Researcher: The target is antitermination protein Q from an unclassified Caudoviricetes phage, possibly just one domain of it.

Target sequence: MTCTRINKALSDAFTAHSHWCRTGKSLASSKALMTAITGKDQRKIVPLEEQIEALLCRMASRELILADCIRMEHGAGWQSVARRRSPRTRNFLWLESTTYQKANLLGLTTRHYLAYLARARNEILGGLTQ

Starting binder: GRPMTPEEMVEFFADQLEEAGLPESQVPLQALALLILAKQGELDPDNPLAKRAAAFAKGKKAKMSPEEMEEFKKSPVYKALKKARQ

How does this 86-residue minibinder sit?

Modeller: Its first helix lies against target R5 and I6, with binder E11, D15 and E18 forming salt bridges to the arginine. Its second helix runs across target A9, A13, M34, I37 and L128. A loop then hydrogen-bonds to the backbone of target I37, and the fifth helix covers target L33 and A36. All structures and binding effects here are computed and would need experiments to confirm them.

Researcher: What does D15->W do? That aspartate pairs with target R5.

Modeller: Predicted binding is about the same. The tryptophan finds no lasting contact, so this salt bridge seems dispensable, perhaps because other acidic residues surround the arginine. The starting design remains the current lead.

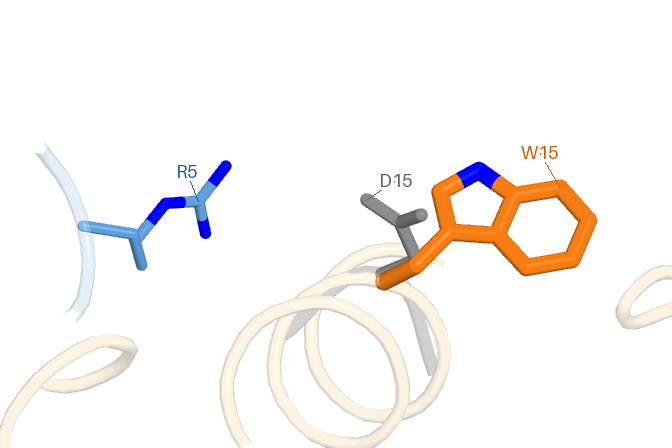
D15->W beside target R5, with the old side chain gray, the new one orange and target residues blue. Only one of the repeated predictions is pictured each time, with dashes for its possible hydrogen bonds; some don't hold up in repeat predictions, and the text doesn't count them.

Researcher: Binder L29 rests against target D12, A13 and A28. What about L29->V?

Modeller: There is little change in predicted binding, and the mutation is not kept. Valine reaches only target D12, while binder E11 gains a hydrogen bond to the backbone of target R5. A somewhat shorter hydrophobic side chain appears tolerable here.

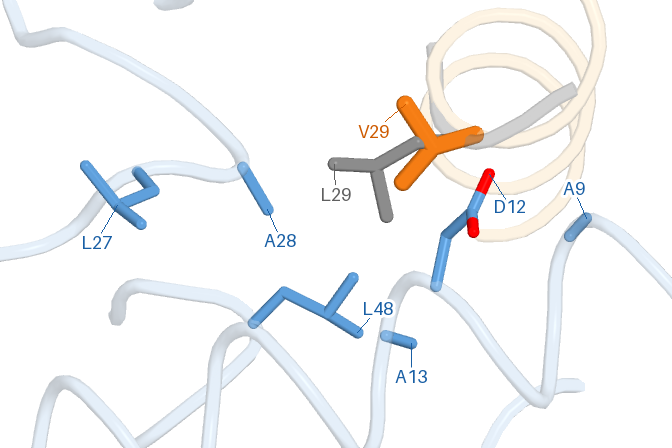
L29->V among target D12, A13 and A28.

Researcher: In the loop, binder E42 forms a salt bridge with target K40, and D44 touches target I37, T38 and G39. What happens with E42->S and D44->N together?

Modeller: Predicted binding holds level, so the current lead stays. Serine only grazes the target, while asparagine retains the backbone hydrogen bond to target I37. That bond needs no particular side chain, which may explain the tolerance.

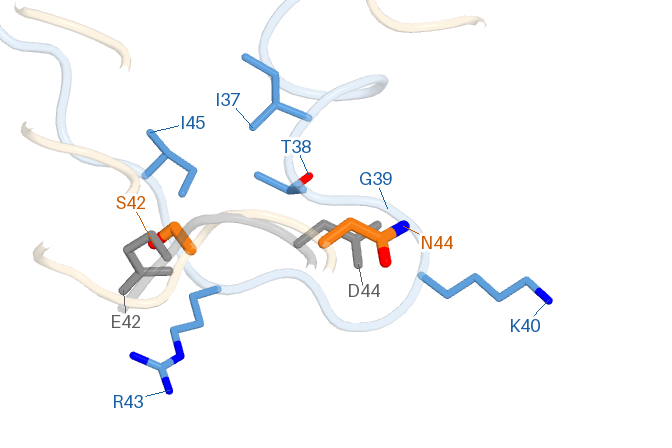
E42->S and D44->N near target I37, T38, G39 and K40.

Researcher: And P28->I, where the proline sits against target K8 and A9?

Modeller: Predicted binding is weaker, and the proline stays. Isoleucine keeps those contacts and adds target R5, so lost contact is not the explanation. Proline's compact ring and restricted backbone may suit this part of the second helix better.

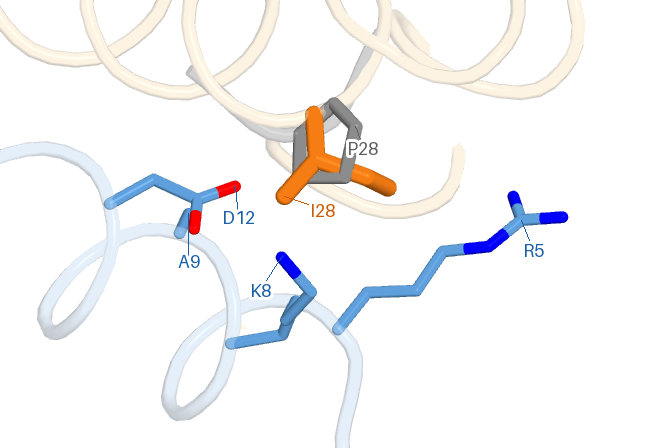
P28->I beside target R5, K8 and A9.

Researcher: Binder A84, near the end of the chain, has no consistent target contact. What does A84->L give?

Modeller: Stronger predicted binding, making this mutant the current lead. Leucine reaches target S30, and binder A80 now touches target A32. The longer side chain probably extends the covered surface at the edge of the interface.

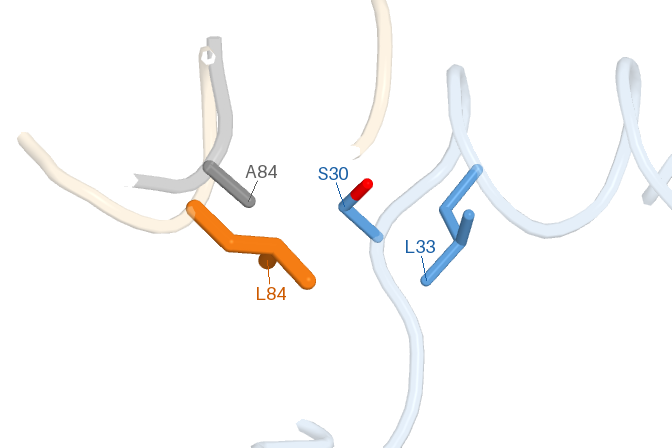
A84->L near target S30 and L33.

Researcher: Suppose we combine L29->A with L84->I. Binder L29 now touches target D12, A13, L27 and A28, and L84 touches target S30.

Modeller: Predicted binding is far weaker, and both are dropped. The binder cannot be placed reliably, so there are no new contacts to read. Alanine may leave too much empty space at position 29, but the change at 84 could also contribute.

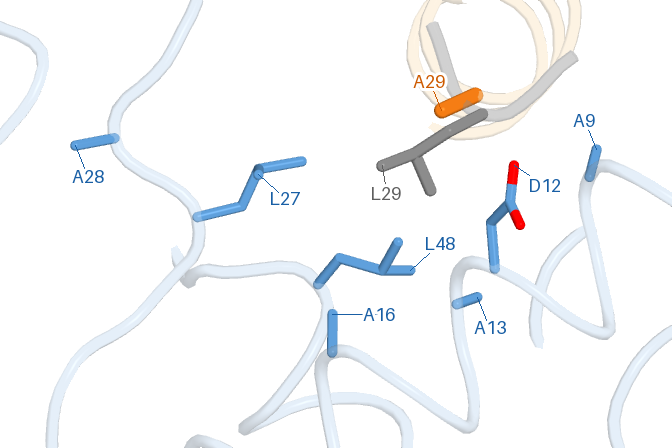
L29->A amid target D12, A13, L27 and A28.

Researcher: What about L29->T at that same patch, with E7->D, whose glutamate lies against target I6?

Modeller: This mutant has weaker predicted binding and is set aside. Threonine touches target D12 and A28, aspartate only brushes target T4 and I6, and binder Q40 loses its hydrogen bond to target Q51. Threonine resembles the tolerated valine in shape, so its polar hydroxyl may be a poor fit, though the shortened residue 7 is also a suspect.

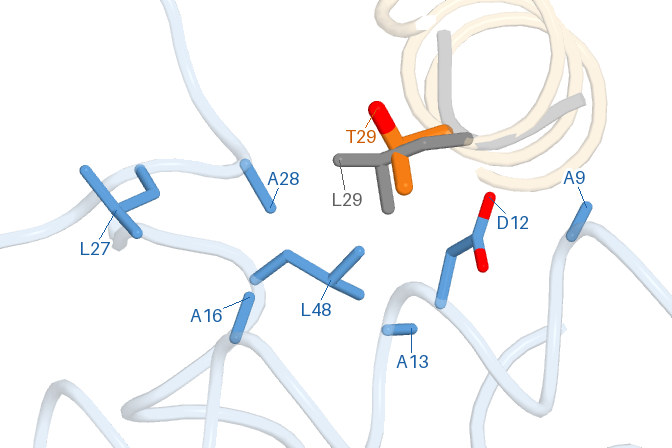
L29->T near target D12, A13, L27 and A28.

Researcher: Binder E18 pairs with target R5, and Q30 hydrogen-bonds to the backbone of target L27. How do E18->A and Q30->M fare?

Modeller: They leave predicted binding essentially unchanged, and neither is kept. Alanine loses contact, but binder E24 takes up a salt bridge with target R5. Methionine trades the hydrogen bond for packing against target L33 and M34. These replacements may offset the losses.

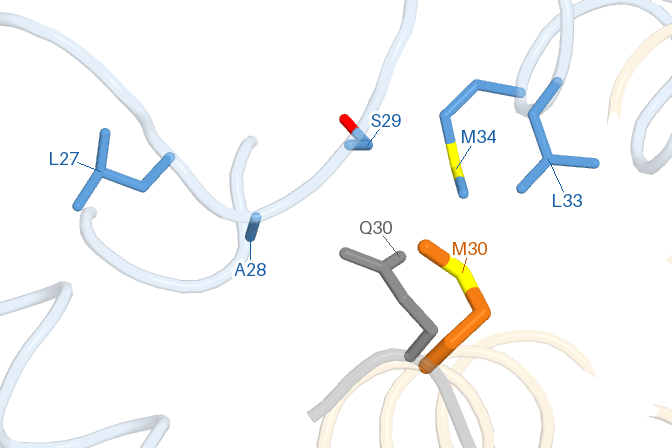
Q30->M near target L27, L33 and M34.

Researcher: Binder L32 contacts target A9, and binder L34 contacts target I37. What follows from L32->F with L34->N?

Modeller: Much weaker predicted binding, with no dependable arrangement of the complex, so both leucines stay. Phenylalanine could crowd target A9, and asparagine puts a polar group against a hydrophobic side chain. Either could be responsible.

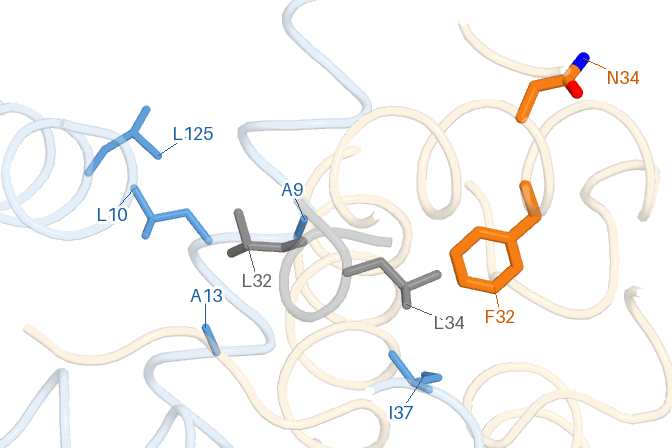
L32->F and L34->N, overlaid on the earlier design's position, near target A9 and I37.

Researcher: Binder A33 only just reaches target A28. What does A33->R do?

Modeller: Predicted binding is stronger, and this becomes the current lead. Arginine hydrogen-bonds to target S29. Elsewhere, binder L37 gains contact with target I37, while L29 loses target L27 and A28. A longer polar side chain plausibly helps by reaching a target loop that alanine cannot hydrogen-bond to through its methyl group.

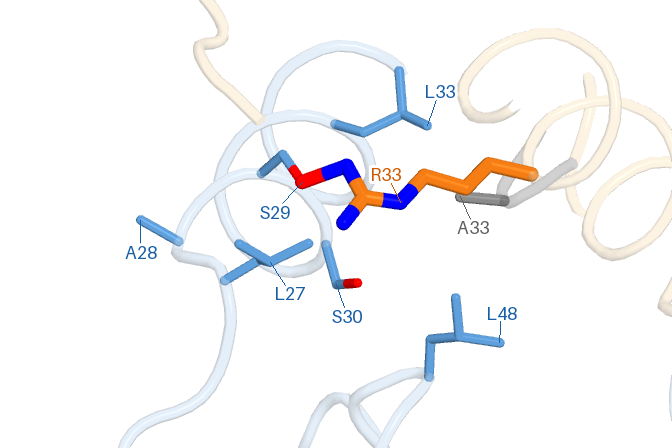
A33->R beside target A28 and S29.

Researcher: Take E18->L with L32->K, changing a salt-bridge partner of target R5 and the leucine against target A9.

Modeller: Predicted binding becomes far weaker, with no trustworthy placement, and the mutant is discarded. Since an earlier mutant tolerates losing E18, the lysine is the likelier cause: burying a charge on a nonpolar surface is costly. The pair does not isolate it, though.

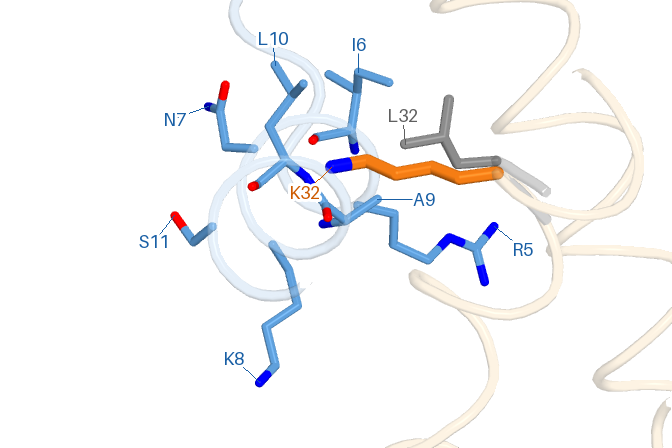
L32->K, overlaid on the earlier design's position, near target I6, A9 and L10.

Researcher: Binder R33 bonds to target S29, and E42 now pairs with target R43. What about R33->Q and E42->K?

Modeller: Together they give stronger predicted binding, and both enter the current lead. Glutamine hydrogen-bonds to the backbone of target A28 and lies against target A28 and M34. Binder Q30 also bonds to that backbone, and L29 regains target A28. Lysine gives up the salt bridge and makes only glancing contact. A closer fit to the target loop is a plausible reason, but neither mutation can take the credit alone.

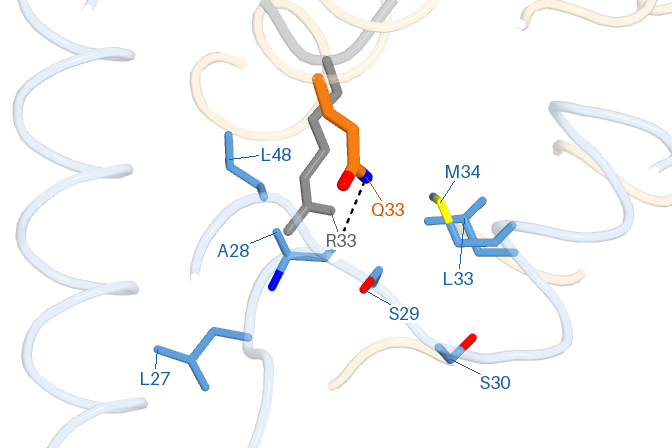
R33->Q near target A28, S29 and M34.

Researcher: What if L32->K, opposite target A9, comes with L37->Y, where the leucine touches target M34 and I37?

Modeller: Predicted binding is far weaker, so neither is adopted. Tyrosine retains those contacts, adds target I45 and hydrogen-bonds to the backbone of target V46. Lysine hardly meets target A9 and L125, and binder V10 loses target R5 and I6. Every mutant replacing L32 fares badly, suggesting that leucine matters there, although each carries a second mutation.

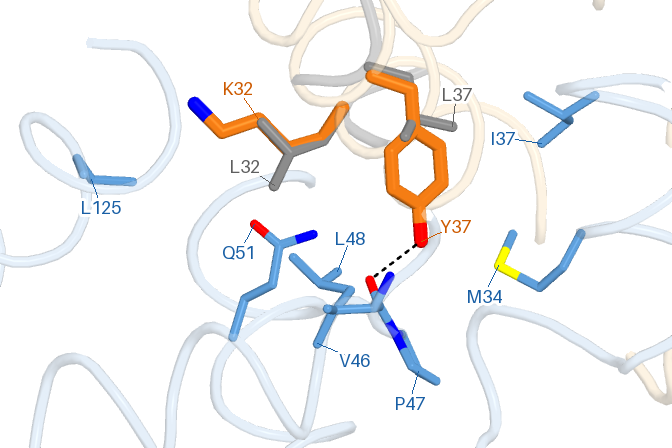
L32->K and L37->Y near target M34, I37, V46 and L125.

Researcher: Binder P28 still touches target K8 and A9, and A80 touches target L33. How does P28->I do alongside A80->T?

Modeller: The pair makes predicted binding weaker and is not retained. Isoleucine again adds target R5, and threonine touches target A32 and L33. The proline mutation is unfavorable by itself on the starting design, so it could account for this, leaving threonine's effect uncertain.

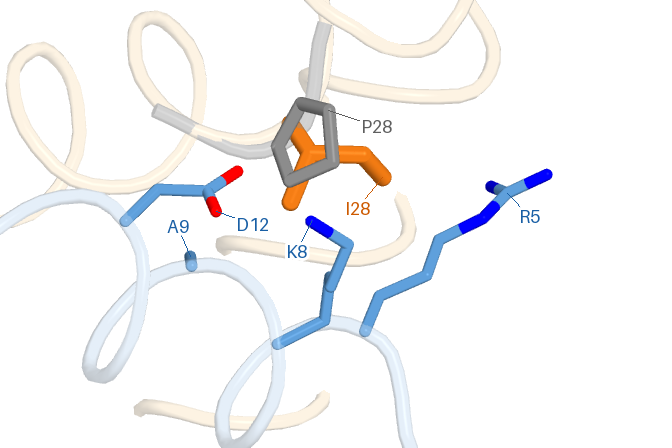
P28->I against target R5, K8 and A9.

Researcher: And A14->L, at the alanine lying against target R5?

Modeller: Predicted binding is much weaker, so alanine stays. Leucine scarcely touches target R5, binder E7 and V10 lose target I6, and binder A31 and L35 now meet target M1. The extra bulk seems to disrupt how the first helix sits against the target.

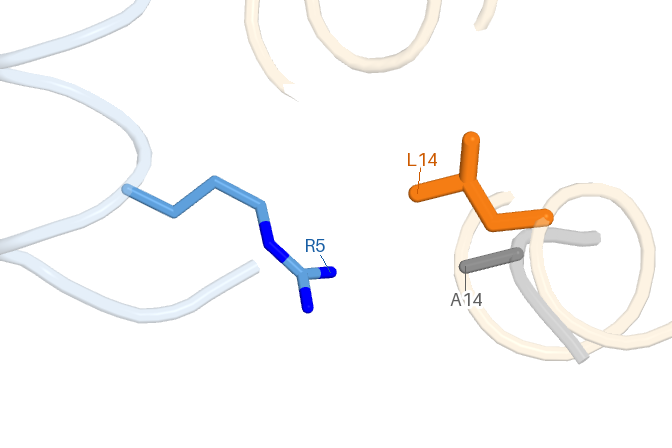
A14->L beside target R5, with the old binder overlaid on the new arrangement.

Researcher: What does A80->V do alone, at that contact with target L33?

Modeller: It yields weaker predicted binding, and the current lead stands. Valine touches target A32 and L33, so the contacts offer no clear explanation. Like threonine, it branches close to the backbone, which helices tend to disfavor, and it may also be too bulky here.

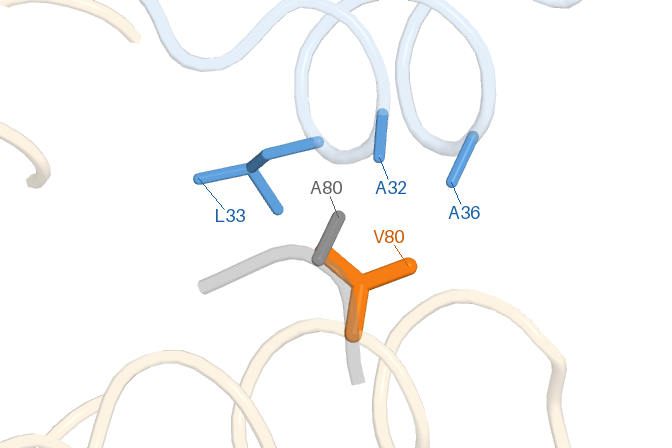
A80->V near target A32, L33 and A36.

Researcher: Binder E11 lies against target R5, with a salt bridge and a hydrogen bond to its backbone. What about E11->W?

Modeller: Predicted binding hardly moves, and the mutation is left out. Tryptophan covers target T2 and R5, and a backbone hydrogen bond to that arginine is present, but binder D15 loses its salt bridge too. Aromatic packing may make up for the missing charge pairs.

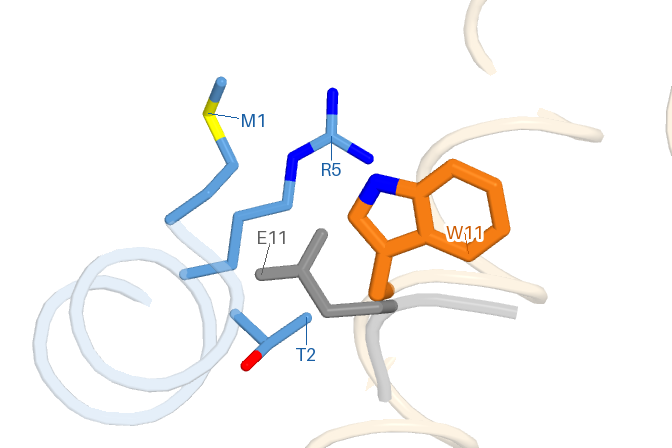
E11->W near target M1, T2 and R5.

Researcher: Neither binder M9 nor Q26 has a persistent target contact. What happens with M9->G and Q26->I?

Modeller: Predicted binding is stronger, and this mutant becomes the current lead. Neither new residue settles against the target, so contacts do not explain the gain. An effect on the binder's own shape is possible, and the two mutations cannot be separated.

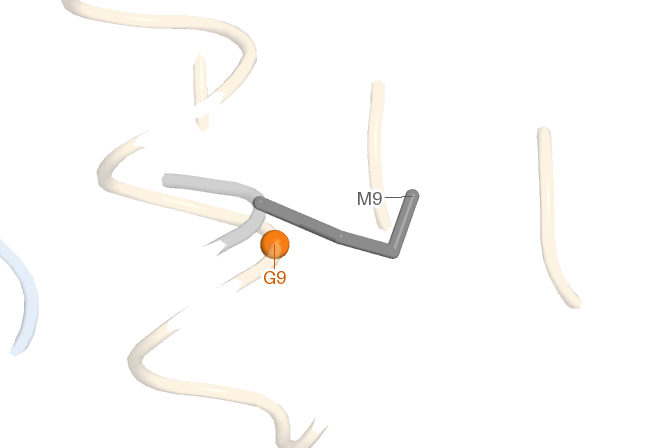
M9->G, with no target residue close enough to be drawn.

Researcher: Which design comes out best overall?

Modeller: That one, carrying M9->G, Q26->I, A33->Q, E42->K and A84->L relative to the start. Its predicted binding is far stronger than the starting design's, and its interface is modelled with confidence, though L84 no longer shows a steady contact with target S30.

Final sequence: GRPMTPEEGVEFFADQLEEAGLPESIVPLQALQLLILAKQGKLDPDNPLAKRAAAFAKGKKAKMSPEEMEEFKKSPVYKALKKLRQ

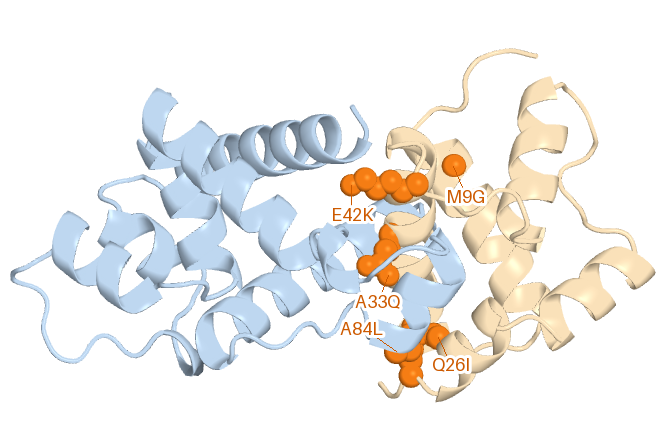
The final complex, with the target pale blue, the binder pale orange and side chains that differ from the start as orange spheres.

Researcher: So what does this target want from a binder?

Modeller: The predictions favor a mostly hydrophobic second helix: binder P28 against target K8 and A9, leucine or valine at 29 near target D12, L32 on target A9, and L34 and L37 on target I37. The evidence for the last three leucines comes only from paired mutations.

Beside that surface, they favor a polar side chain at binder position 33, arginine or glutamine, that can hydrogen-bond to the target's A28 and S29 loop. Leucine at 84 helps when introduced, apparently by extending the interface. Binder A14, facing target R5, and A80, facing target L33, are best kept small. The individual salt bridges to target R5 and those from binder position 42 look replaceable.

The predictions argue against isoleucine at binder position 28, leucine at 14 and valine at 80. More tentatively, they suggest avoiding charge or aromatic bulk at 32, a very small or polar residue at 29, and a polar one at 34.